The starting design is a 79-residue minibinder with three helices, and its target is an AraC effector-binding domain-containing protein from Lewinellaceae. All structures and binding outcomes here come from computer prediction, with none measured experimentally.

Target sequence: MTEVTLQDLAPINLVGLSQRTTLAAMDTPRLWQAFGPRIKEVAARADTFRYAIREYPAGPSSFRLEPDTEYREWAAVALANADDSLPEGLESVKIPGGIYAYCIHRGLASEFGRTLDYLFRSWLPASGYAVDNTRPHFERMGPDYRLDDPEATEEVFVPVVAATPQQPLT

Starting design: MSRIVRYFAELFSLYSDDPEALRSIFPMMMAFAENSDPPSPSSPDFDFDDDDDPDSTVAALRQLLQMILLYLAQKEQRR

Structure prediction before any mutation:
């Protein structure tokens, strides 16, 4: 059974490549093919993880699930110093501090849906927390991560905020 | 992107205002994602209209599943 915990993160400053995309147009492997060779250009990394980051539309009327719904996808690594100059053509992104729901996915990338299903449909409704889509969702992978490794792990972070109790008016 | 992923994304968008219908589609998508082949090298490039590359299909289905779950969670929170 997947164990989900709450993590209170400090802000993370990152550098990477991004693309504004849609479900119909997405090409996550191509984004990583473009960024992967450039990781060595980042002189002072805070860790050895690679970060897969998604920024979704925040408001209720902004997030519609259609083939052309836009979101921003990042392939990035963490900076030790937010003030460092960036390599040519790379961009900065920040993961804000705060509370994230956290779990570890172990297994093939094709099995990731079961981990998300548990987190969102079993754990989250019972947790007293709601998704905070004003912050990015992300995973991070160690330097030896491979998509086709049945022993691979991905650390999963979902931004959350305490849910406001609903009270009936009297 | 993959024709299968486009099919599921379009199917899901038709029912975007019906959480119960979306929940009935979700198990089909998870089963399809779990039965996709492991990553393999792409074929030669003259078929630019065919994007059934297994690596791209797995990545797209994962993203679609994540967005479906986010959408459903947001609708539950607004109820």

The binder's third helix makes most of the contacts. Its Met67, Leu69 and Leu70 lie against largely hydrophobic target side chains, its Gln63 and Gln66 form hydrogen bonds, and its Arg62 pairs with target Glu154. The second helix meets target Arg114 and Asp117, while the first touches the loop holding target Leu65 and Pro67. Each variant is built on and compared with the template, the best design up to that point. Edited positions always belong to the binder.

## Variant 1

Methionine goes in place of both Phe12, which rests on target Leu65, and Ala59, which rests on target Pro29. Predicted affinity is essentially unchanged, and the starting design remains the template. Met12 extends to target Leu23 and Glu66, and Met59 adds target Thr28. Both sites seem to accommodate a flexible nonpolar chain, but the wider contact brings no net gain.

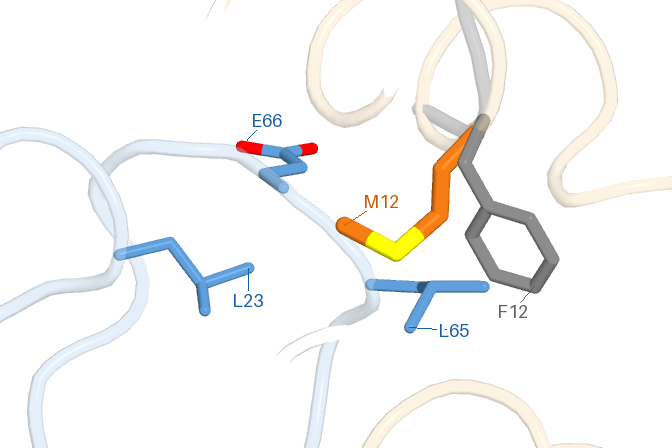
Methionine in place of Phe12 beside target Leu23, Leu65 and Glu66, with the old side chain gray, the new one orange and target residues blue. Each close-up shows one of several predicted models, with close polar atoms joined by dashes; the description keeps to bonds found in a majority of the models.

## Variant 2

Two edits fall in the third helix: methionine in place of Leu65, which sits against target Gly113, and isoleucine in place of Met67, which contacts target Leu23, Tyr56, Phe63 and Tyr71. Predicted affinity is higher, and both edits enter the template. The new residues keep the same partners, while the hydrogen bond from binder Gln63 moves from target Tyr56 to target Tyr71. A closer hydrophobic fit is plausible, though the contacts do not show which edit helps.

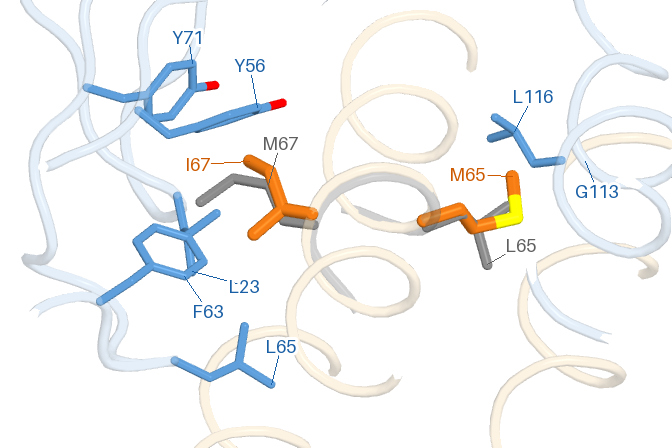
Isoleucine in place of Met67 and methionine in place of Leu65, with target Leu23, Tyr56, Phe63, Tyr71 and Gly113.

## Variant 3

This variant has aspartate in place of Glu34 and serine in place of Leu69. The glutamate touches target Glu111 and forms a salt bridge with target Arg114; the leucine lies against target Leu116, Phe120 and Arg121. Predicted affinity is far lower, so the template stands. No reliable binding arrangement emerges. Serine probably leaves a hydrophobic patch uncovered, and the shorter aspartate may struggle to reach the arginine.

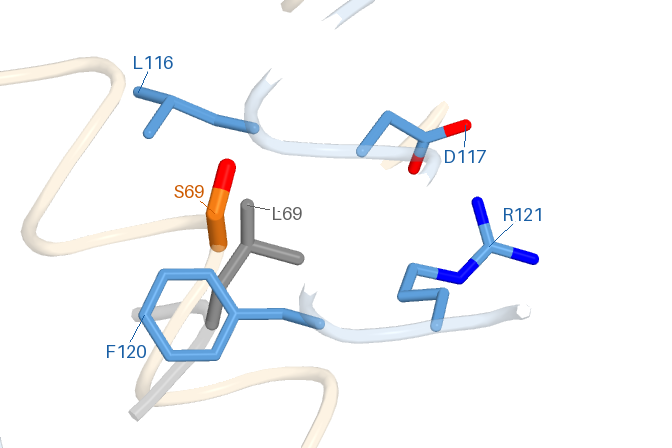
Serine in place of Leu69, near target Leu116, Phe120 and Arg121.

## Variant 4

Leucine goes in place of Glu34, the partner of target Arg114, and in place of Ile67, which nestles among target Leu23, Tyr56, Phe63 and Tyr71. The pair gives a much lower predicted affinity and is dropped. The binder's position is too uncertain to assign contacts. Leucine cannot form the salt bridge, and its branching may suit the aromatic pocket less well than methionine or isoleucine does; either could be responsible.

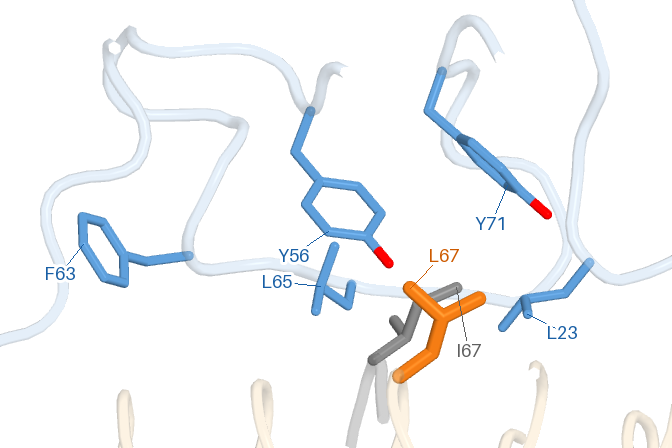
Leucine in place of Ile67, among target Leu23, Tyr56, Phe63 and Tyr71.

## Variant 5

Aspartate in place of Glu34, opposite target Arg114, is combined with phenylalanine in place of both Gln66 and Leu70. Gln66 hydrogen-bonds to target Arg54 and Glu139, and Leu70 contacts target Tyr56, Val131 and His137. Predicted affinity is far lower than the template's, and nothing is kept. The complex again lacks a dependable geometry. Two rings a helical turn apart may overcrowd the interface, although this variant shares a Glu34 edit with the previous two.

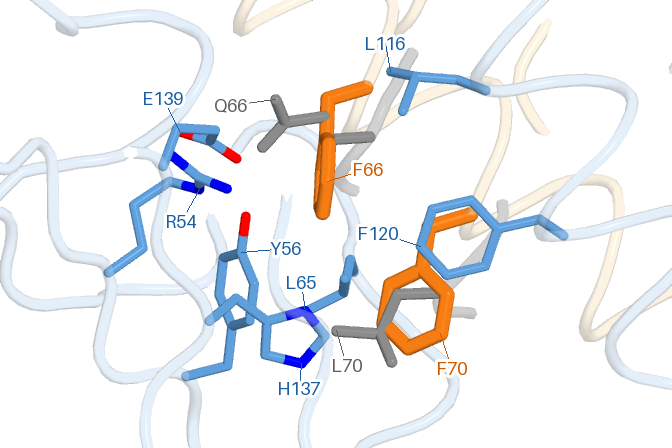
Phenylalanine in place of Gln66 and Leu70, with target Arg54, Tyr56, His137 and Glu139.

## Variant 6

The edits are histidine in place of Arg23, whose positive charge lies near target Arg121, and glutamate in place of Ser56, which grazes target Pro29. Together they give a higher predicted affinity and are carried forward. His23 settles against target Arg121, Glu56 remains marginal, and binder Leu70 picks up target Asn133. Relief of repulsion is the likeliest explanation, since histidine is mostly uncharged, but the edits are not tested apart.

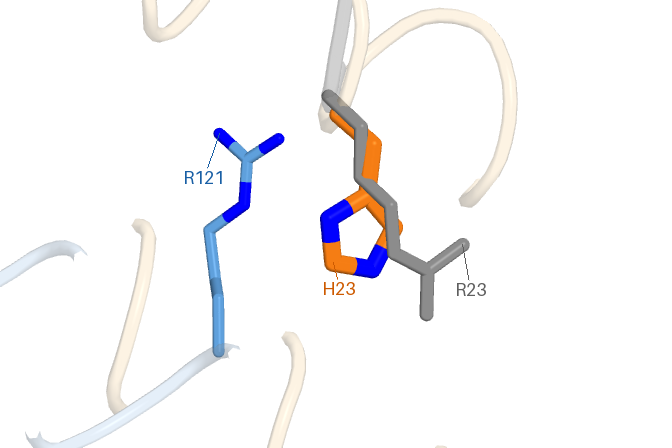
Histidine in place of Arg23, next to target Arg121.

## Variant 7

Here there is proline in place of Asp45, a loop residue with no lasting target contact, and alanine in place of Leu69, which covers target Leu116, Phe120 and Arg121. Predicted affinity ends up much lower, leaving the template as it is. Pro45 stays off the target, and Ala69 retains only target Phe120. Binder Gln63 and Gln66 also lose target Arg54. Along with the serine variant, this suggests that position 69 needs nonpolar bulk, though proline could also disturb the loop.

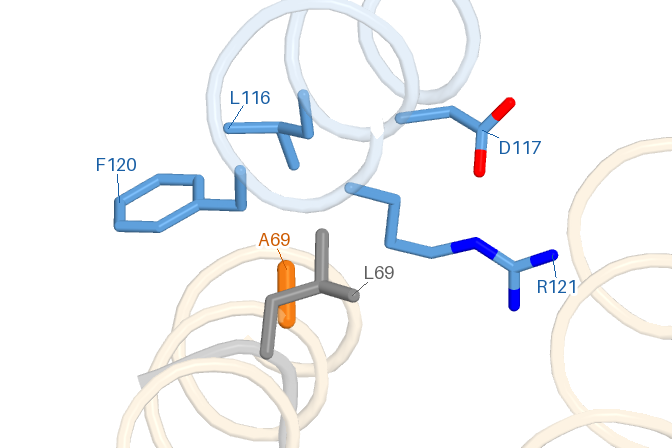
Alanine in place of Leu69, facing target Leu116, Phe120 and Arg121.

## Variant 8

Leucine is put in place of Met30, which spans target Gly113, Arg114 and Asp117, and in place of Arg78, which only brushes target Pro60. Predicted affinity hardly moves, and neither edit is adopted. Leu30 keeps just target Gly113, Leu78 makes fuller contact with target Pro60, and binder Asp37 gains a hydrogen bond to target Ser110. Small gains and losses may cancel.

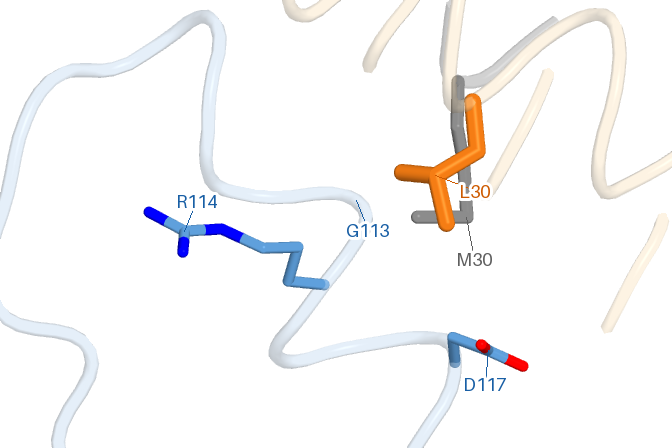
Leucine in place of Met30, beside target Gly113, Arg114 and Asp117.

## Variant 9

This variant carries asparagine in place of Phe26, whose ring lies on target Asp117 and Arg121, and lysine in place of Ala60, which scarcely reaches target Met26. The result is a far lower predicted affinity, and the template is retained. The binder finds no well-defined placement. Asparagine gives up a broad aromatic surface, and lysine may be too long or too polar for its spot beside the methionine.

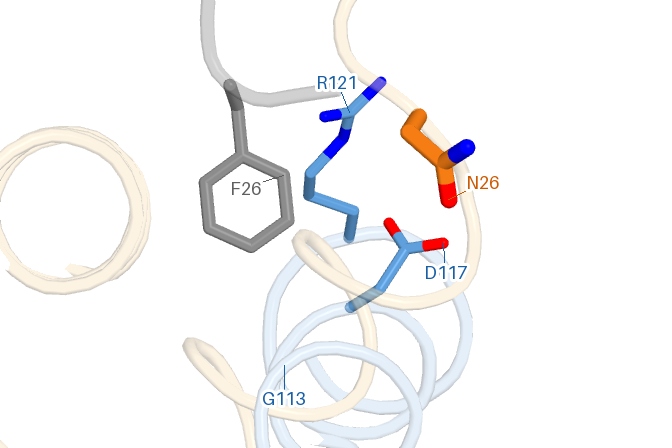
Asparagine in place of Phe26, with the variant overlaid on the template's pose and target Gly113, Asp117 and Arg121 drawn.

## Variant 10

Tyrosine in place of Ala33, lightly touching target Ser110, accompanies valine in place of Phe48, a loop residue without persistent target contact. Predicted affinity is lower, and both are set aside. Tyr33 meets target Ala109 and Ser110 and hydrogen-bonds to the former's backbone, while Val48 remains clear of the target. However, binder Val58 loses target Ser110 and binder His23 loses target Arg121, so the ring may gain its contacts by displacing others.

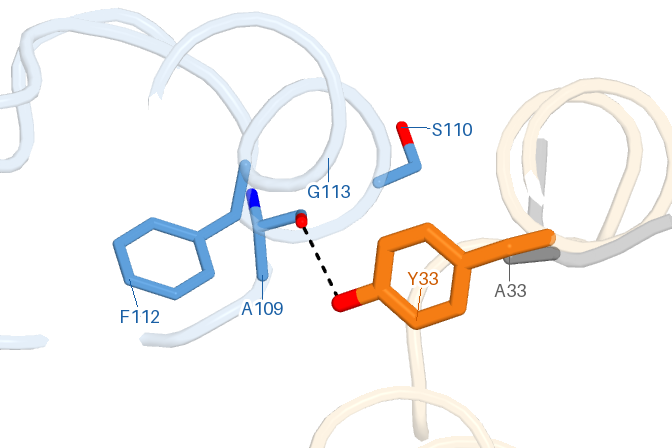
Tyrosine in place of Ala33, near target Ala109 and Ser110.

## Variant 11

The variant has aspartate in place of Ser13, tryptophan in place of Leu22 and tyrosine in place of Asp51. Ser13 touches target Glu66 and Pro67, Leu22 touches target Leu65, and Asp51 has no regular partner. With these edits predicted affinity is lower, so none is kept. Asp13 merely skims target Leu65, Trp22 turns to target Asp117 and Arg121, and Tyr51 reaches target Gly36. Target Glu66 may repel the aspartate, and the tryptophan may displace binder His23, which loses target Arg121.

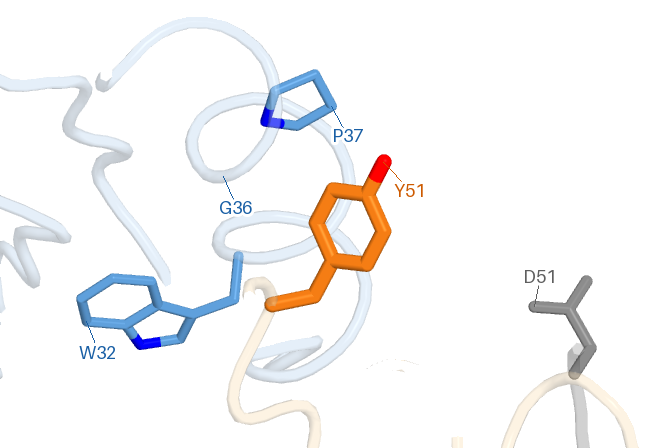
Tyrosine in place of Asp51 near target Trp32, Gly36 and Pro37, with the old binder overlaid on the new pose.

## Variant 12

Arginine goes in place of Met30, over target Gly113, Arg114 and Asp117, and isoleucine in place of Gln77, against target Ala130. Predicted affinity is much lower, and the template stays. Arg30 forms a salt bridge with target Asp117 but also sits close to the like-charged target Arg114, while Ile77 loses hold of the target. Repulsion may outweigh the new ion pair, with the lost contact at the helix end possibly adding to the cost.

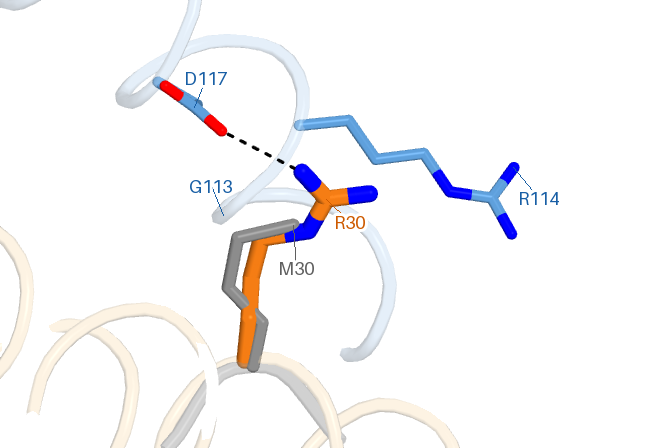
Arginine in place of Met30, with target Gly113, Arg114 and Asp117.

## Variant 13

The edits are arginine in place of Ser16, aspartate in place of Pro27 and serine in place of Gln66. Ser16 and Pro27 make only glancing contact with target Leu65 and Arg121, respectively. Gln66 hydrogen-bonds to target Arg54 and Glu139 and touches target Phe112 and Leu116. Predicted affinity comes out higher, and all three join the template.

Arg16 forms a salt bridge with target Glu66, and Asp27 forms another with target Arg121. Ser66 keeps only a faint contact with target Leu116, while binder Phe26 spreads onto target Gly113 and Leu116. Complementary charges probably help, and the smaller serine may allow closer seating, but their shares cannot be separated.

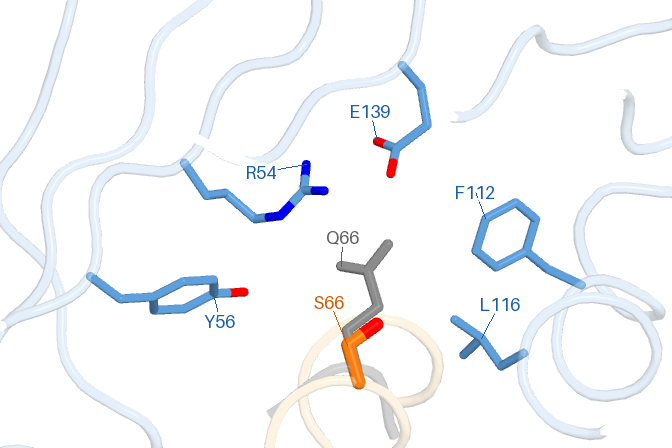
Serine in place of Gln66, among target Arg54, Phe112, Leu116 and Glu139.

## Variant 14

Leucine in place of Gln74, which touches target Phe63, is paired with methionine in place of Glu76, which has no stable target contact. Predicted affinity is about the same, and the template is unaltered. Leu74 adds target Val131 and Asn133, while Met76 still finds no partner. Binder Leu64 loses target Leu23, so the packing may simply be redistributed.

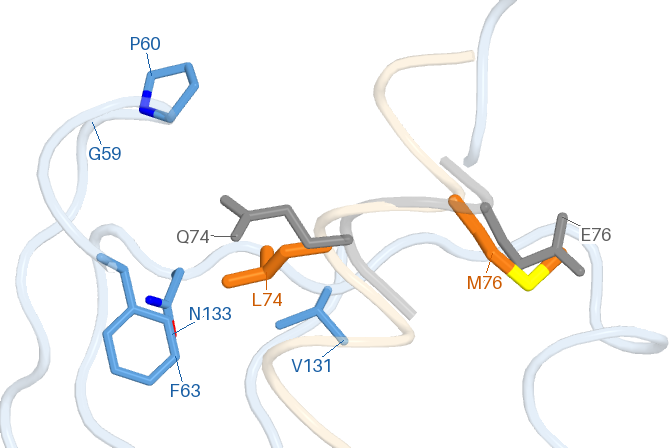
Leucine in place of Gln74 and methionine in place of Glu76, with target Phe63, Val131 and Asn133.

## Variant 15

Threonine goes in place of Asp27, the salt-bridge partner of target Arg121, and arginine in place of Ala73, which just reaches target Leu124. The variant has lower predicted affinity and is not adopted. Thr27 holds target Arg121 by a hydrogen bond instead, and Arg73 touches target Pro125. Losing the ion pair is a likely cost, though the long, charged arginine may also suit its nonpolar surroundings poorly.

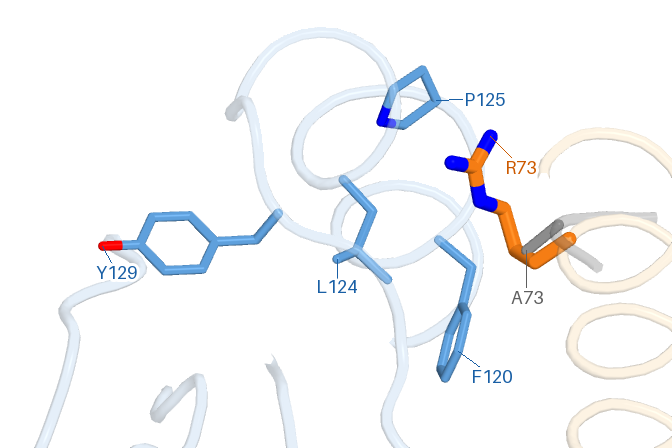
Arginine in place of Ala73, near target Phe120, Leu124 and Pro125.

## The final design and the target's preferences

The best design is variant 13, with a confidently modelled interface and a predicted affinity far higher than that of the starting design. It carries Arg16, His23, Asp27, Glu56, Met65, Ser66 and Ile67.

Final design: MSRIVRYFAELFSLYRDDPEALHSIFDMMMAFAENSDPPSPSSPDFDFDDDDDPDETVAALRQLMSIILLYLAQKEQRR

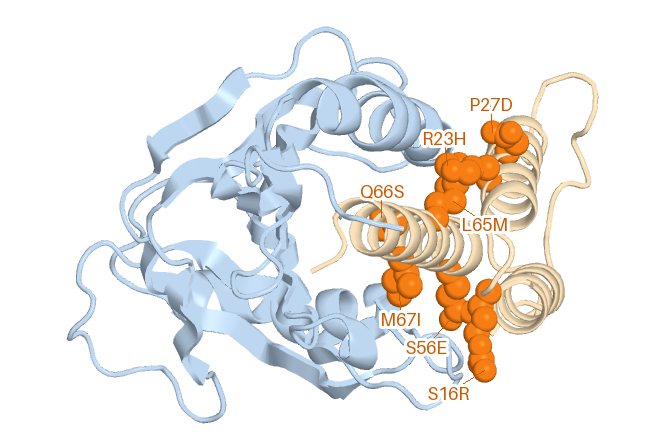
The final complex, with the target pale blue, the binder pale orange and side chains that differ from the start shown as orange spheres.

Because every variant combines edits, preferences at single positions are inferences. The predictions favor a third helix with aliphatic anchors: isoleucine at 67 toward target Leu23 and Leu65, leucine at 69 against target Leu116 and Phe120, and leucine at 70 against target Tyr56, Val131 and His137. Methionine at 65 covers target Gly113, and serine suffices at 66. Binder Arg62, paired with target Glu139 and Glu154, and binder Gln63, hydrogen-bonded to target Tyr56 and Tyr71, supply polar contacts, though neither is varied.

Around this core, the predictions favor an aromatic ring at 26, a nonpolar residue at 30 and matched charges: arginine at 16 for target Glu66, histidine at 23 and aspartate at 27 for target Arg121, and glutamate at 34 for target Arg114. They disfavor positive charges beside those two target arginines, small residues at 69, paired rings at 66 and 70, and designs that give up Phe26 or Glu34. Extra contacts from larger side chains at the margins do not by themselves make predicted affinity higher.